# A nanobody against the MsrB domain of Streptococcus pyogenes MsrA/MsrB

The surface this nanobody covers is built mostly from loops, with aromatic side chains set among charged ones. It belongs to the MsrB domain of peptide methionine sulfoxide reductase MsrA/MsrB from Streptococcus pyogenes serotype M3.

Target: ATEIKAKLSADEYRVTQKNETEKAFSNRYWDSFDAGIYVDVVTGEPLFSSKDKFESGCGWPSFSRPISPDVVRYKEDKSFNMTRTEVRSRSGNSHLGHVFTDGPKDQGGLRYCINSLSITFIPK

Starting nanobody: EVQLLESGGGEVQPGGSLRLSCAASGFTFSDSAVSWYRQAPGKQREWVSVILDDGSTRYAESVKGRFTISRDNAKNTLYLQMSSLRAEDTAVYYCAKPREGAPRYGEEEMGYWGQGTLVTVKP

Predicted complex (target, then binder):
Amino acid sequence: ATEIKAKLSADEYRVTQKNETEKAFSNRYWDSFDAGIYVDVVTGEPLFSSKDKFESGCGWPSFSRPISPDVVRYKEDKSFNMTRTEVRSRSGNSHLGHVFTDGPKDQGGLRYCINSLSITFIPK
Amino acid sequence: EVQLLESGGGEVQPGGSLRLSCAASGFTFSDSAVSWYRQAPGKQREWVSVILDDGSTRYAESVKGRFTISRDNAKNTLYLQMSSLRAEDTAVYYCAKPREGAPRYGEEEMGYWGQGTLVTVKP
């Protein structure tokens, strides 16, 4: 925790480690579709590919799948009087966001709604 | 009880214009983000536009420059001005608002939906 806090900006720490919420539609990647990969801000492990990114209207970057199924973990989240599935990174144990079942059906039906502050874009 | 009621749909020629309205009641309209979605025949429902409580607006790429979302907080009404309409804009249009307390605006996080209003752009 102390080492992670020293490596991250205050906002990155609060989102990834304290599960705080970014502002919708005012975060770095919500409308970016540049080619590349998105890595864990804590560890640099690849998490999502731009080819799986899609426009969803949720206010944060949305992906249909992680780059590999093993890079994320899932946890039930009952906060805000809702039951949602939290997505955390395997390698950094970072809060990434949530996964929903309203994604594009032709891509598997899932929407990973991910905080921009939990990831860093690496252009291809 | 939250109610959302769309109106203003109809038939229109390509290149035409139409204005949709969504009358809202049962919540503090000015405190909520409100969104438009649409569902074309045989297709999955898709996001069109959102207007936030601070008045800022966002649009799906397919409608940018052609559609304008607005709100009138005194009348508790959401609007969608559509221009330069195309055949692919044919759909049932829905207004929606998030559940109370929801931190995000994704489709599954919308707690309340109108019944929809049909827009048909003739081929």
């Amino acid at each position: 925790a102390t080492e992670i806090k020293a490596k991250l900006s205050a906002d990155e720490y609060r989102v990834t480690q304290k599960n705080e919420t970014e502002k919708a539609f005012s975060n770095r990647y919500w409308d970016s579709f540049d080619a590349g990969i998105y890595v864990d801000v804590v560890t640099g492990e690849p998490l999502f590919s731009s080819k799986d990114k899609f426009e969803s209207g949720c206010g944060w970057p949305s992906f249909s799948r992680p780059i590999s199924p093993d890079v994320v973990r899932y946890k039930e989240d009952k906060s805000f009087n809702m039951t949602r599935t939290e997505v955390r990174s395997r390698s950094g144990n970072s809060h990434l966001g949530h996964v929903f079942t309203d994604g594009p059906k032709d891509q598997g039906g899932l929407r990973y709604c991910i905080n921009s502050l939990s990831i860093t874009f690496i252009p291809k | 009880e939250v109610q959302l009621l769309e109106s203003g749909g109809g038939e229109v020629q390509p290149g035409g214009s139409l204005r949709l309205s969504c009358a809202a009641s049962g919540f503090t309209f000015s405190d909520s983000a409100v969104s438009w979605y649409r569902q074309a025949p045989g297709k999955q429902r898709e996001w069109v536009s959102v207007i936030l409580d601070d008045g800022s607006t966002r649009y799906a790429e397919s409608v940018k420059g052609r559609f304008t979302i607005s709100r009138d907080n005194a009348k508790n009404t959401l609007y969608l001005q559509m221009s330069s309409l195309r055949a692919e804009d044919t759909a049932v249009y829905y207004c929606a608002k998030p559940r109370e307390g929801a931190p995000r605006y994704g489709e599954e996080e919308m707690g309340y939906w109108g019944q929809g209003t049909l827009v048909t752009v003739k081929p």

Numbering is sequential along each chain, with no antibody scheme. The binder's CDR2 lies over target F25 and W30, while CDR3 reaches from target C58 and W60 to F80, M82, F100 and D102.

All structures and binding changes here are computer predictions, with no laboratory measurement behind them. Each mutant is made from and compared with the parent, meaning the best design so far.

## CDR3 beside target F80 and W60

P103T replaces a CDR3 proline that rests against target F80. Predicted binding is about flat relative to the parent, which is kept. The threonine only grazes target W60 and R84, and binder E109 takes over from R99 against target M82. The proline's contact with F80 appears to be replaceable.

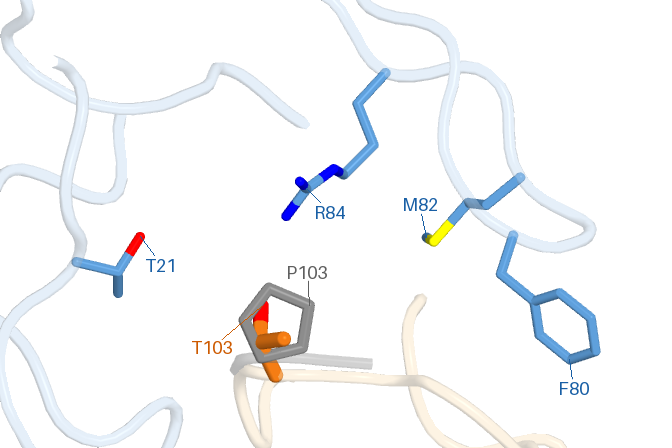
P103T, with the old side chain in gray, the new one in orange, and target T21, F80, M82 and R84 in blue. The close-ups each come from a single predicted structure, whose polar contacts are dashed; the description keeps to bonds found in a majority of the models.

R104H changes an arginine that touches target W60 and C113, hydrogen-bonds to N115 and sits near the positive R84. Predicted affinity turns out essentially unchanged, so the parent stays. Histidine keeps the W60 contact and hydrogen-bonds to R84. Relief of charge repulsion may offset the contacts it gives up.

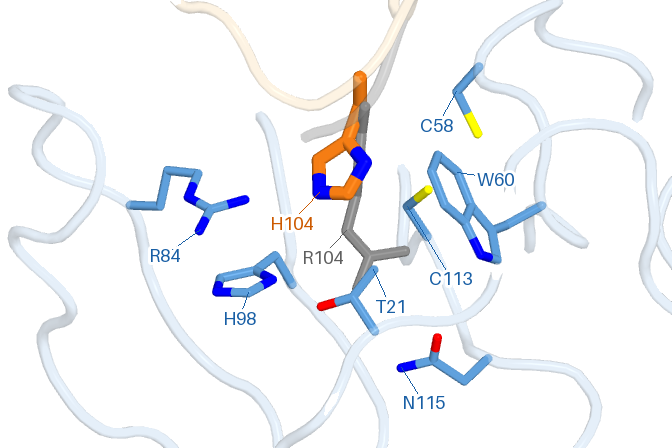
R104H among target W60, R84, C113 and N115.

R104P puts proline in place of that same arginine beside target W60. The thing to know about this mutation is that it greatly weakens the predicted interaction, and it is dropped. The binder can no longer be placed reliably, so there are no contacts to interpret. Proline restricts the backbone and removes its amide hydrogen, which may distort CDR3.

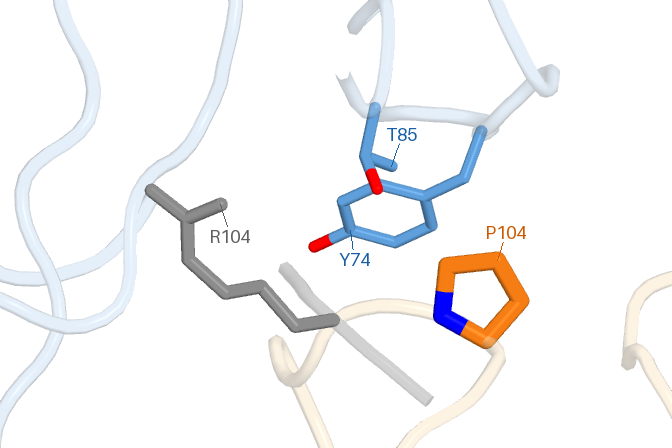
R104P, with the parent overlaid on the mutant's pose and target Y74 and T85 drawn.

## CDR2 and CDR3 on the target's aromatic residues

R58V shortens a CDR2 arginine that lies on target F25 and W30 and hydrogen-bonds to the F25 backbone. With R58V, the binder is predicted to hold the target slightly more firmly, and this mutant becomes the parent. Valine loses the hydrogen bond but still touches both rings. A compact nonpolar group probably covers them at less cost than a flexible, charged one.

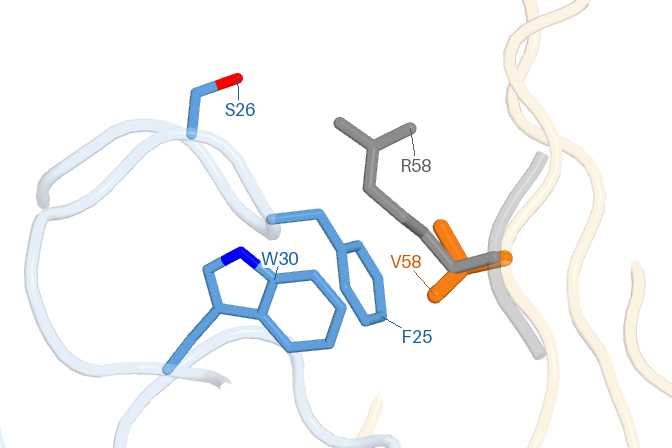
R58V beside target F25, S26 and W30.

P103Q returns to the CDR3 proline, which in this parent touches target F80 and R84. After the mutation, computed affinity is slightly higher, and the glutamine is carried forward. It touches only F80, and binder E109 loses its salt bridge to target R84, so the contacts do not explain the gain.

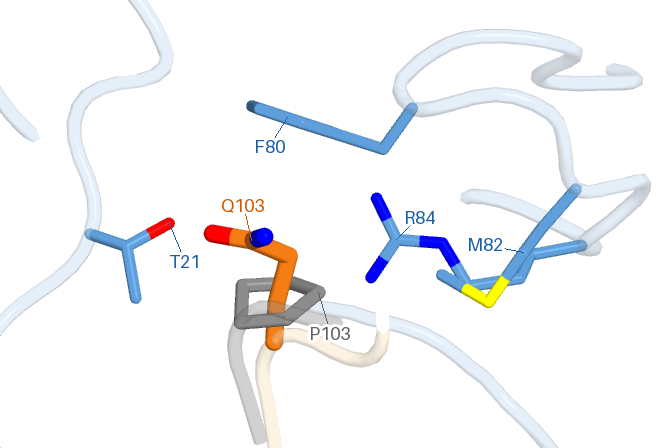
P103Q near target T21, F80, M82 and R84.

Y105W enlarges a CDR3 tyrosine that nestles against target A24, F25 and C58, with a backbone-to-backbone hydrogen bond to C58. When Y105W is modeled, the complex is destabilized, and tyrosine stays. Tryptophan keeps the hydrogen bond and the A24 and F25 contacts but no longer packs against C58. Its larger ring system seems to fit less well.

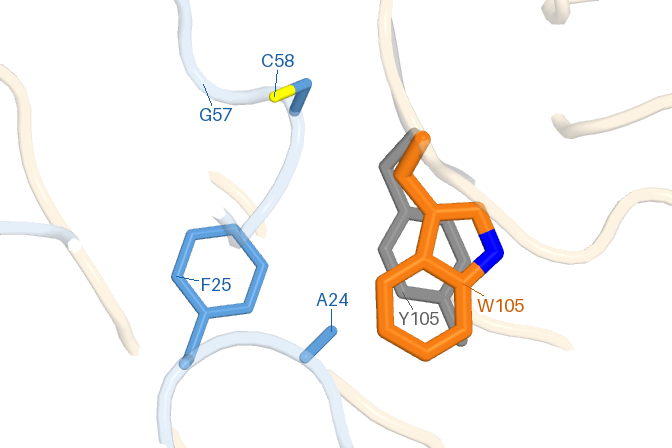
Y105W against target A24, F25, G57 and C58.

Q103M swaps the glutamine on target F80 for a nonpolar side chain of similar length. Predicted binding is down relative to the parent, so glutamine remains. Methionine also touches F80, and binder Q44 gains a contact with target P104. Nothing in these contacts accounts for the loss, though the position may prefer a polar tip.

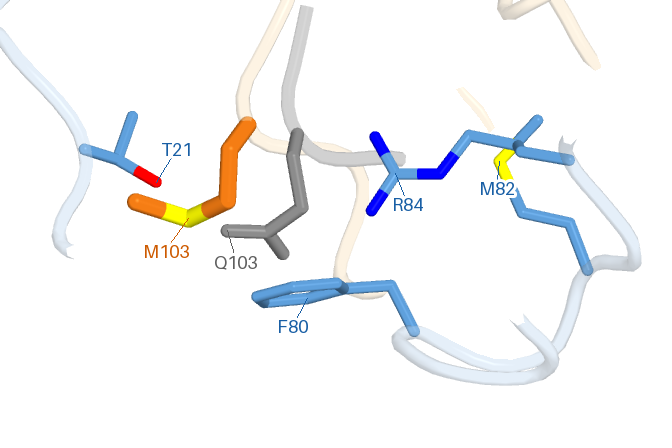
Q103M with target T21, F80, M82 and R84.

## CDR3 from target D102 across to C58

E108S changes a glutamate that touches target F100 and D102, hydrogen-bonds to T101 and bonds through its own backbone to D102. Predicted affinity turns out slightly higher, making this the parent. Serine gives up F100 and T101, keeps the backbone bond and adds a side-chain hydrogen bond to D102. The likely benefit is the removal of a negative charge beside that aspartate.

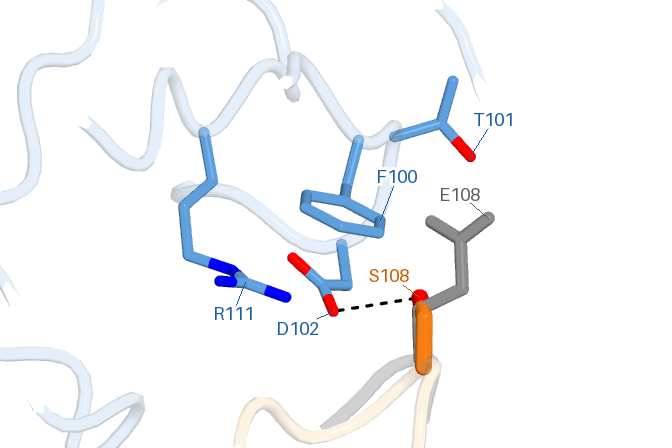
E108S beside target F100, T101, D102 and R111.

R104S trims the arginine that reaches target W60, C113 and N115 near R84. The point here is that it slightly strengthens the predicted interaction, and it is retained. Serine touches only W60, while binder Q103 gains target M82 and R84, and binder E109 loses target F100 and its salt bridge to R111. Since histidine brings no gain here, small size may matter in addition to charge removal.

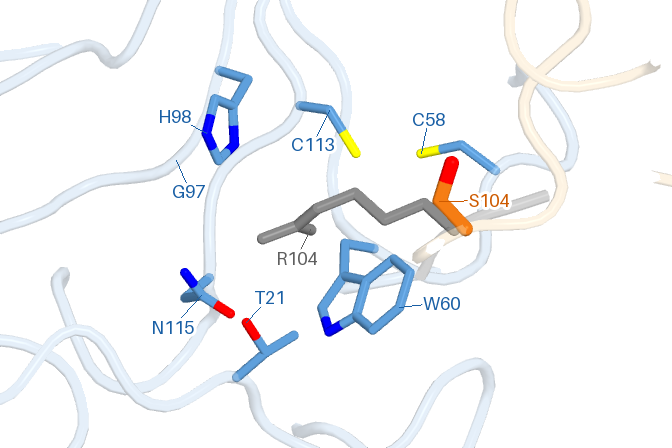
R104S among target C58, W60, H98, C113 and N115.

Q103Y puts a ring where glutamine now meets target F80, M82 and R84. With Q103Y, the binder is expected to hold the target less firmly, and the mutant is set aside. Tyrosine touches target N19, F80 and R84, and binder D54 gains a salt bridge to target K23. Losing M82 or adding bulk may be costly, but the contacts give no clear answer.

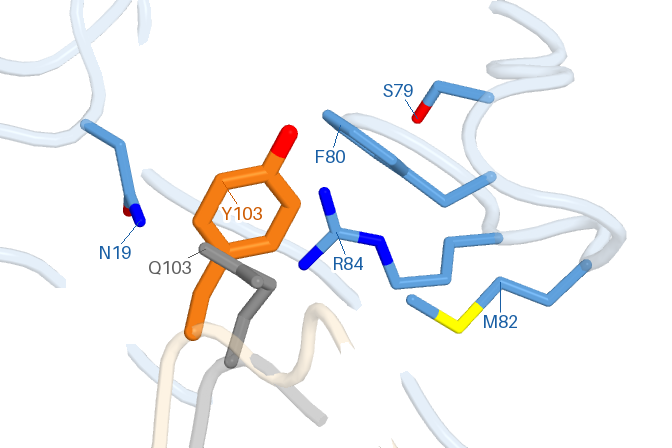
Q103Y near target N19, F80, M82 and R84.

Y105T removes the ring lying against target A24, F25 and C58. After this mutation, predicted affinity is far lower, and the parent stands. Threonine hydrogen-bonds to the backbone of target G57, but the packing and the backbone bond to C58 are gone. Together with the tryptophan result, this suggests a site sized for a single aromatic ring.

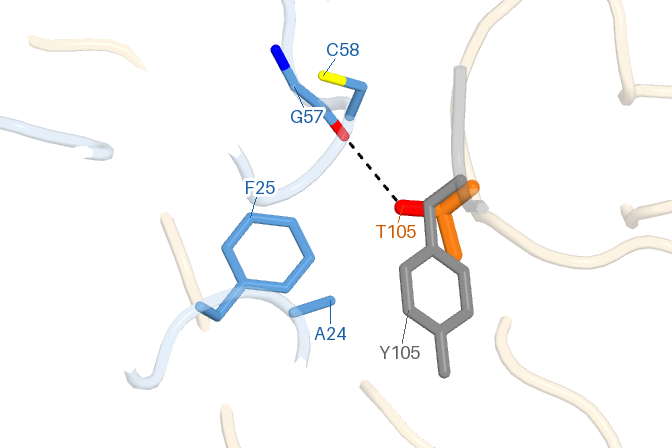
Y105T with target A24, F25, G57 and C58.

Q103P restores the original proline in place of the glutamine touching target F80, M82 and R84. In the model, the complex is destabilized, so glutamine is kept. Proline reaches only F80, and binder Y105 loses its backbone bond to target C58. The starting design has both proline and that bond, so any strain from proline probably depends on the rest of the loop.

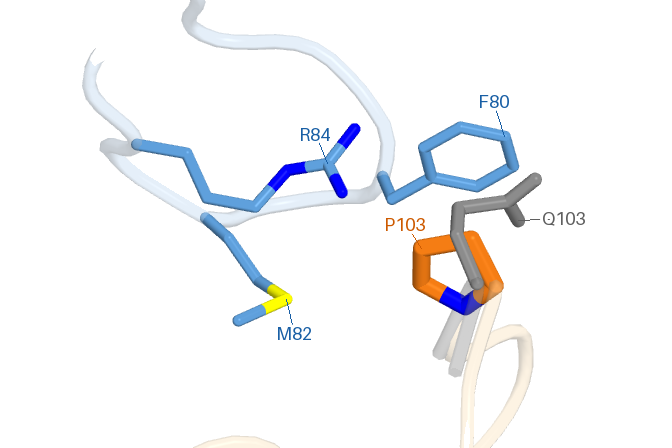
Q103P beside target F80, M82 and R84.

## The target's F25 patch and D102 loop

V58I adds one carbon to the CDR2 valine on target F25 and W30. Computed binding is about level with the parent, which keeps its valine. Isoleucine touches the same rings, suggesting that either branched nonpolar residue covers them adequately.

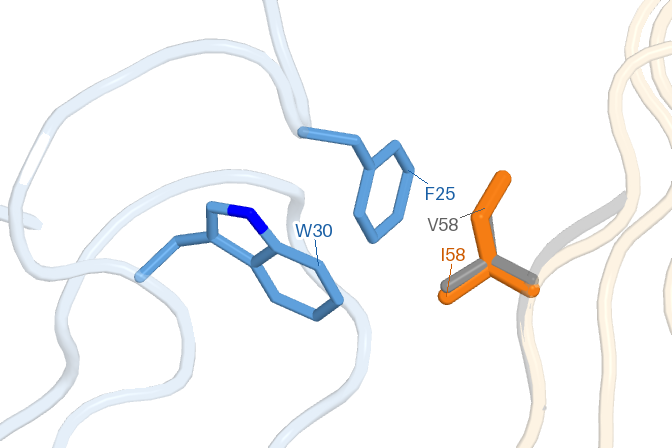
V58I against target F25 and W30.

E107H replaces a CDR3 glutamate that touches target D102 despite their like charges. Predicted affinity turns out lower, and the mutation is discarded. Histidine still touches D102 without the repulsion, while binder Q103 loses target R84. The cause is unclear, but the apparent benefit of removing an acid at binder position 108 does not extend to this neighboring swap.

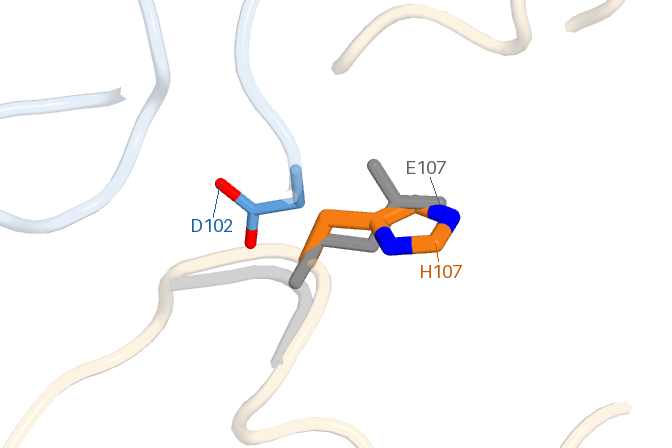
E107H next to target D102.

S108Q lengthens the serine that hydrogen-bonds to target D102. What matters about S108Q is that it leaves the predicted interaction about where it is, so serine stays. Glutamine recovers the original glutamate's contacts with target F100 and T101 without its charge. Two quite different neutral residues thus fare alike, supporting the idea that charge is the glutamate's drawback.

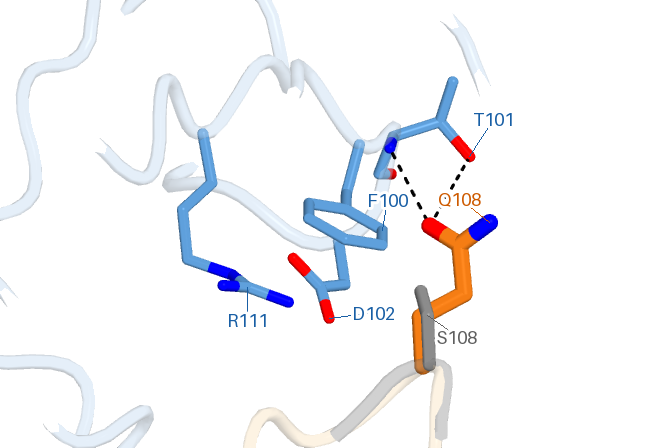
S108Q among target F100, T101, D102 and R111.

V58R returns arginine to the place where valine covers target F25 and W30. With V58R, the modeled binder holds the target less firmly, and valine is retained. Arginine touches both rings and regains its hydrogen bond to the F25 backbone. The exchange favors valine in both directions, so that bond probably does not repay the cost of confining a long, charged side chain.

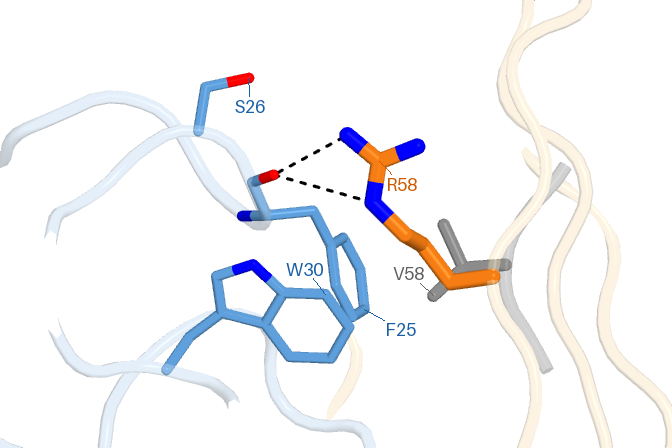
V58R beside target F25, S26 and W30.

V50Y enlarges another CDR2 valine in contact with target F25. After V50Y, computed affinity is much lower, and the parent is unchanged. Tyrosine still touches F25, but binder Q103 loses target M82 and binder E107 loses its packing against target D102. The ring may crowd the interface and displace CDR3.

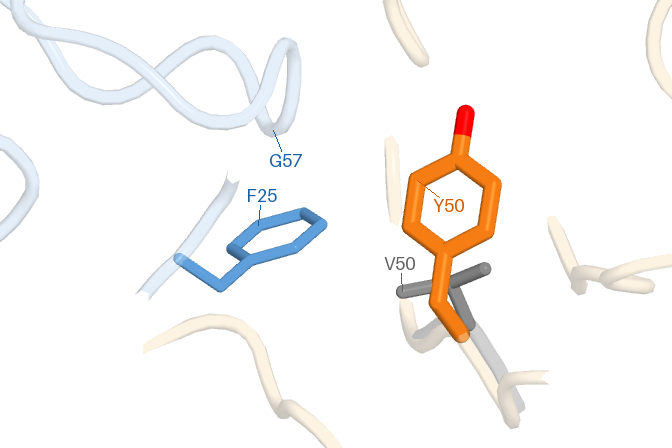
V50Y near target F25 and G57.

## CDR3 around target M82

E109S shortens a glutamate whose only steady contact in this parent is target M82. When it is modeled, the complex is strongly destabilized, so glutamate stays. Serine makes no lasting contact, binder R99 loses target M82, and binder Q103 loses target R84. The glutamate may support the loop's shape or attract target R84 and R111, its salt-bridge partners in the starting design.

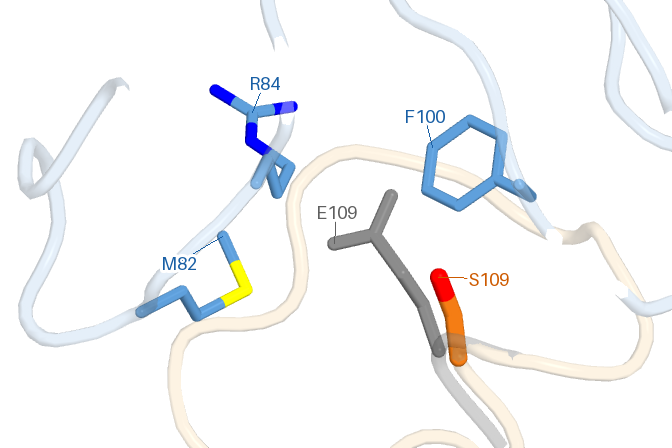
E109S with target M82, R84 and F100.

A102M extends a CDR3 alanine that just brushes target M82. Predicted binding is up relative to the parent, and the mutation is adopted. Methionine lies against both target F80 and M82, while binder Q103 shifts from target F80, M82 and R84 to T21. A flexible nonpolar side chain probably covers hydrophobic surface that alanine cannot reach.

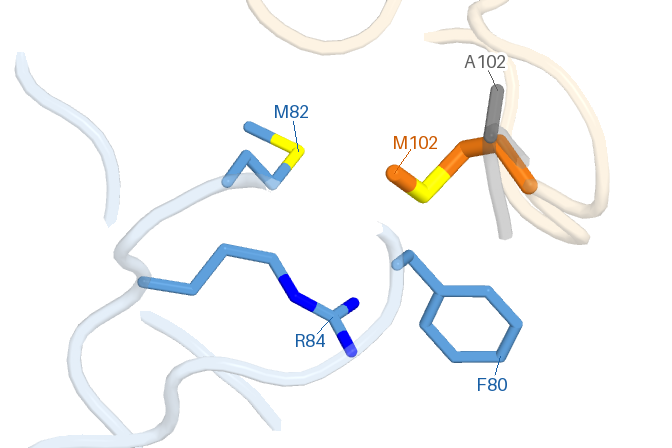
A102M beside target F80, M82 and R84.

## The whole interface

The best design carries R58V, A102M, P103Q, R104S and E108S. Most of these steps are slight, yet together they give far better predicted binding than the start, with a confidently modeled interface.

Final nanobody: EVQLLESGGGEVQPGGSLRLSCAASGFTFSDSAVSWYRQAPGKQREWVSVILDDGSTVYAESVKGRFTISRDNAKNTLYLQMSSLRAEDTAVYYCAKPREGMQSYGESEMGYWGQGTLVTVKP

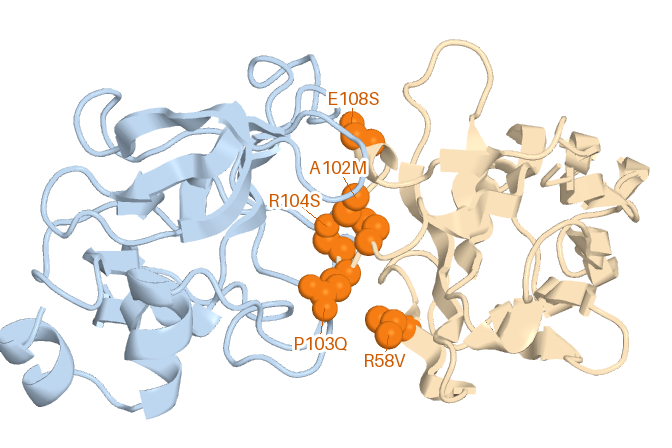
The final complex, with the target in pale blue, the binder in pale orange and the side chains that differ from the start as orange spheres.

The predictions favor a binder that surrounds target F25 with well-fitted side chains: V50, L52, valine or isoleucine at 58, and Y105, whose backbone also bonds to target C58. Binder Q44, W47, D54 and E61 contribute contacts too, although no mutant tests them.

Within CDR3, they favor methionine at 102 against target F80 and M82, glutamine at 103, a small serine at 104 beside target W60, and a neutral polar residue at 108 next to target D102. They also favor keeping binder E107 and especially E109, which forms a salt bridge with target R111 in the final model.

The changes predicted to cost the binder most are a bulky ring at 50, proline at 104, loss of the ring at 105 and shortening of the glutamate at 109 to serine. Arginine at 58, tryptophan at 105, histidine at 107, and methionine, tyrosine or proline at 103 are also disfavored.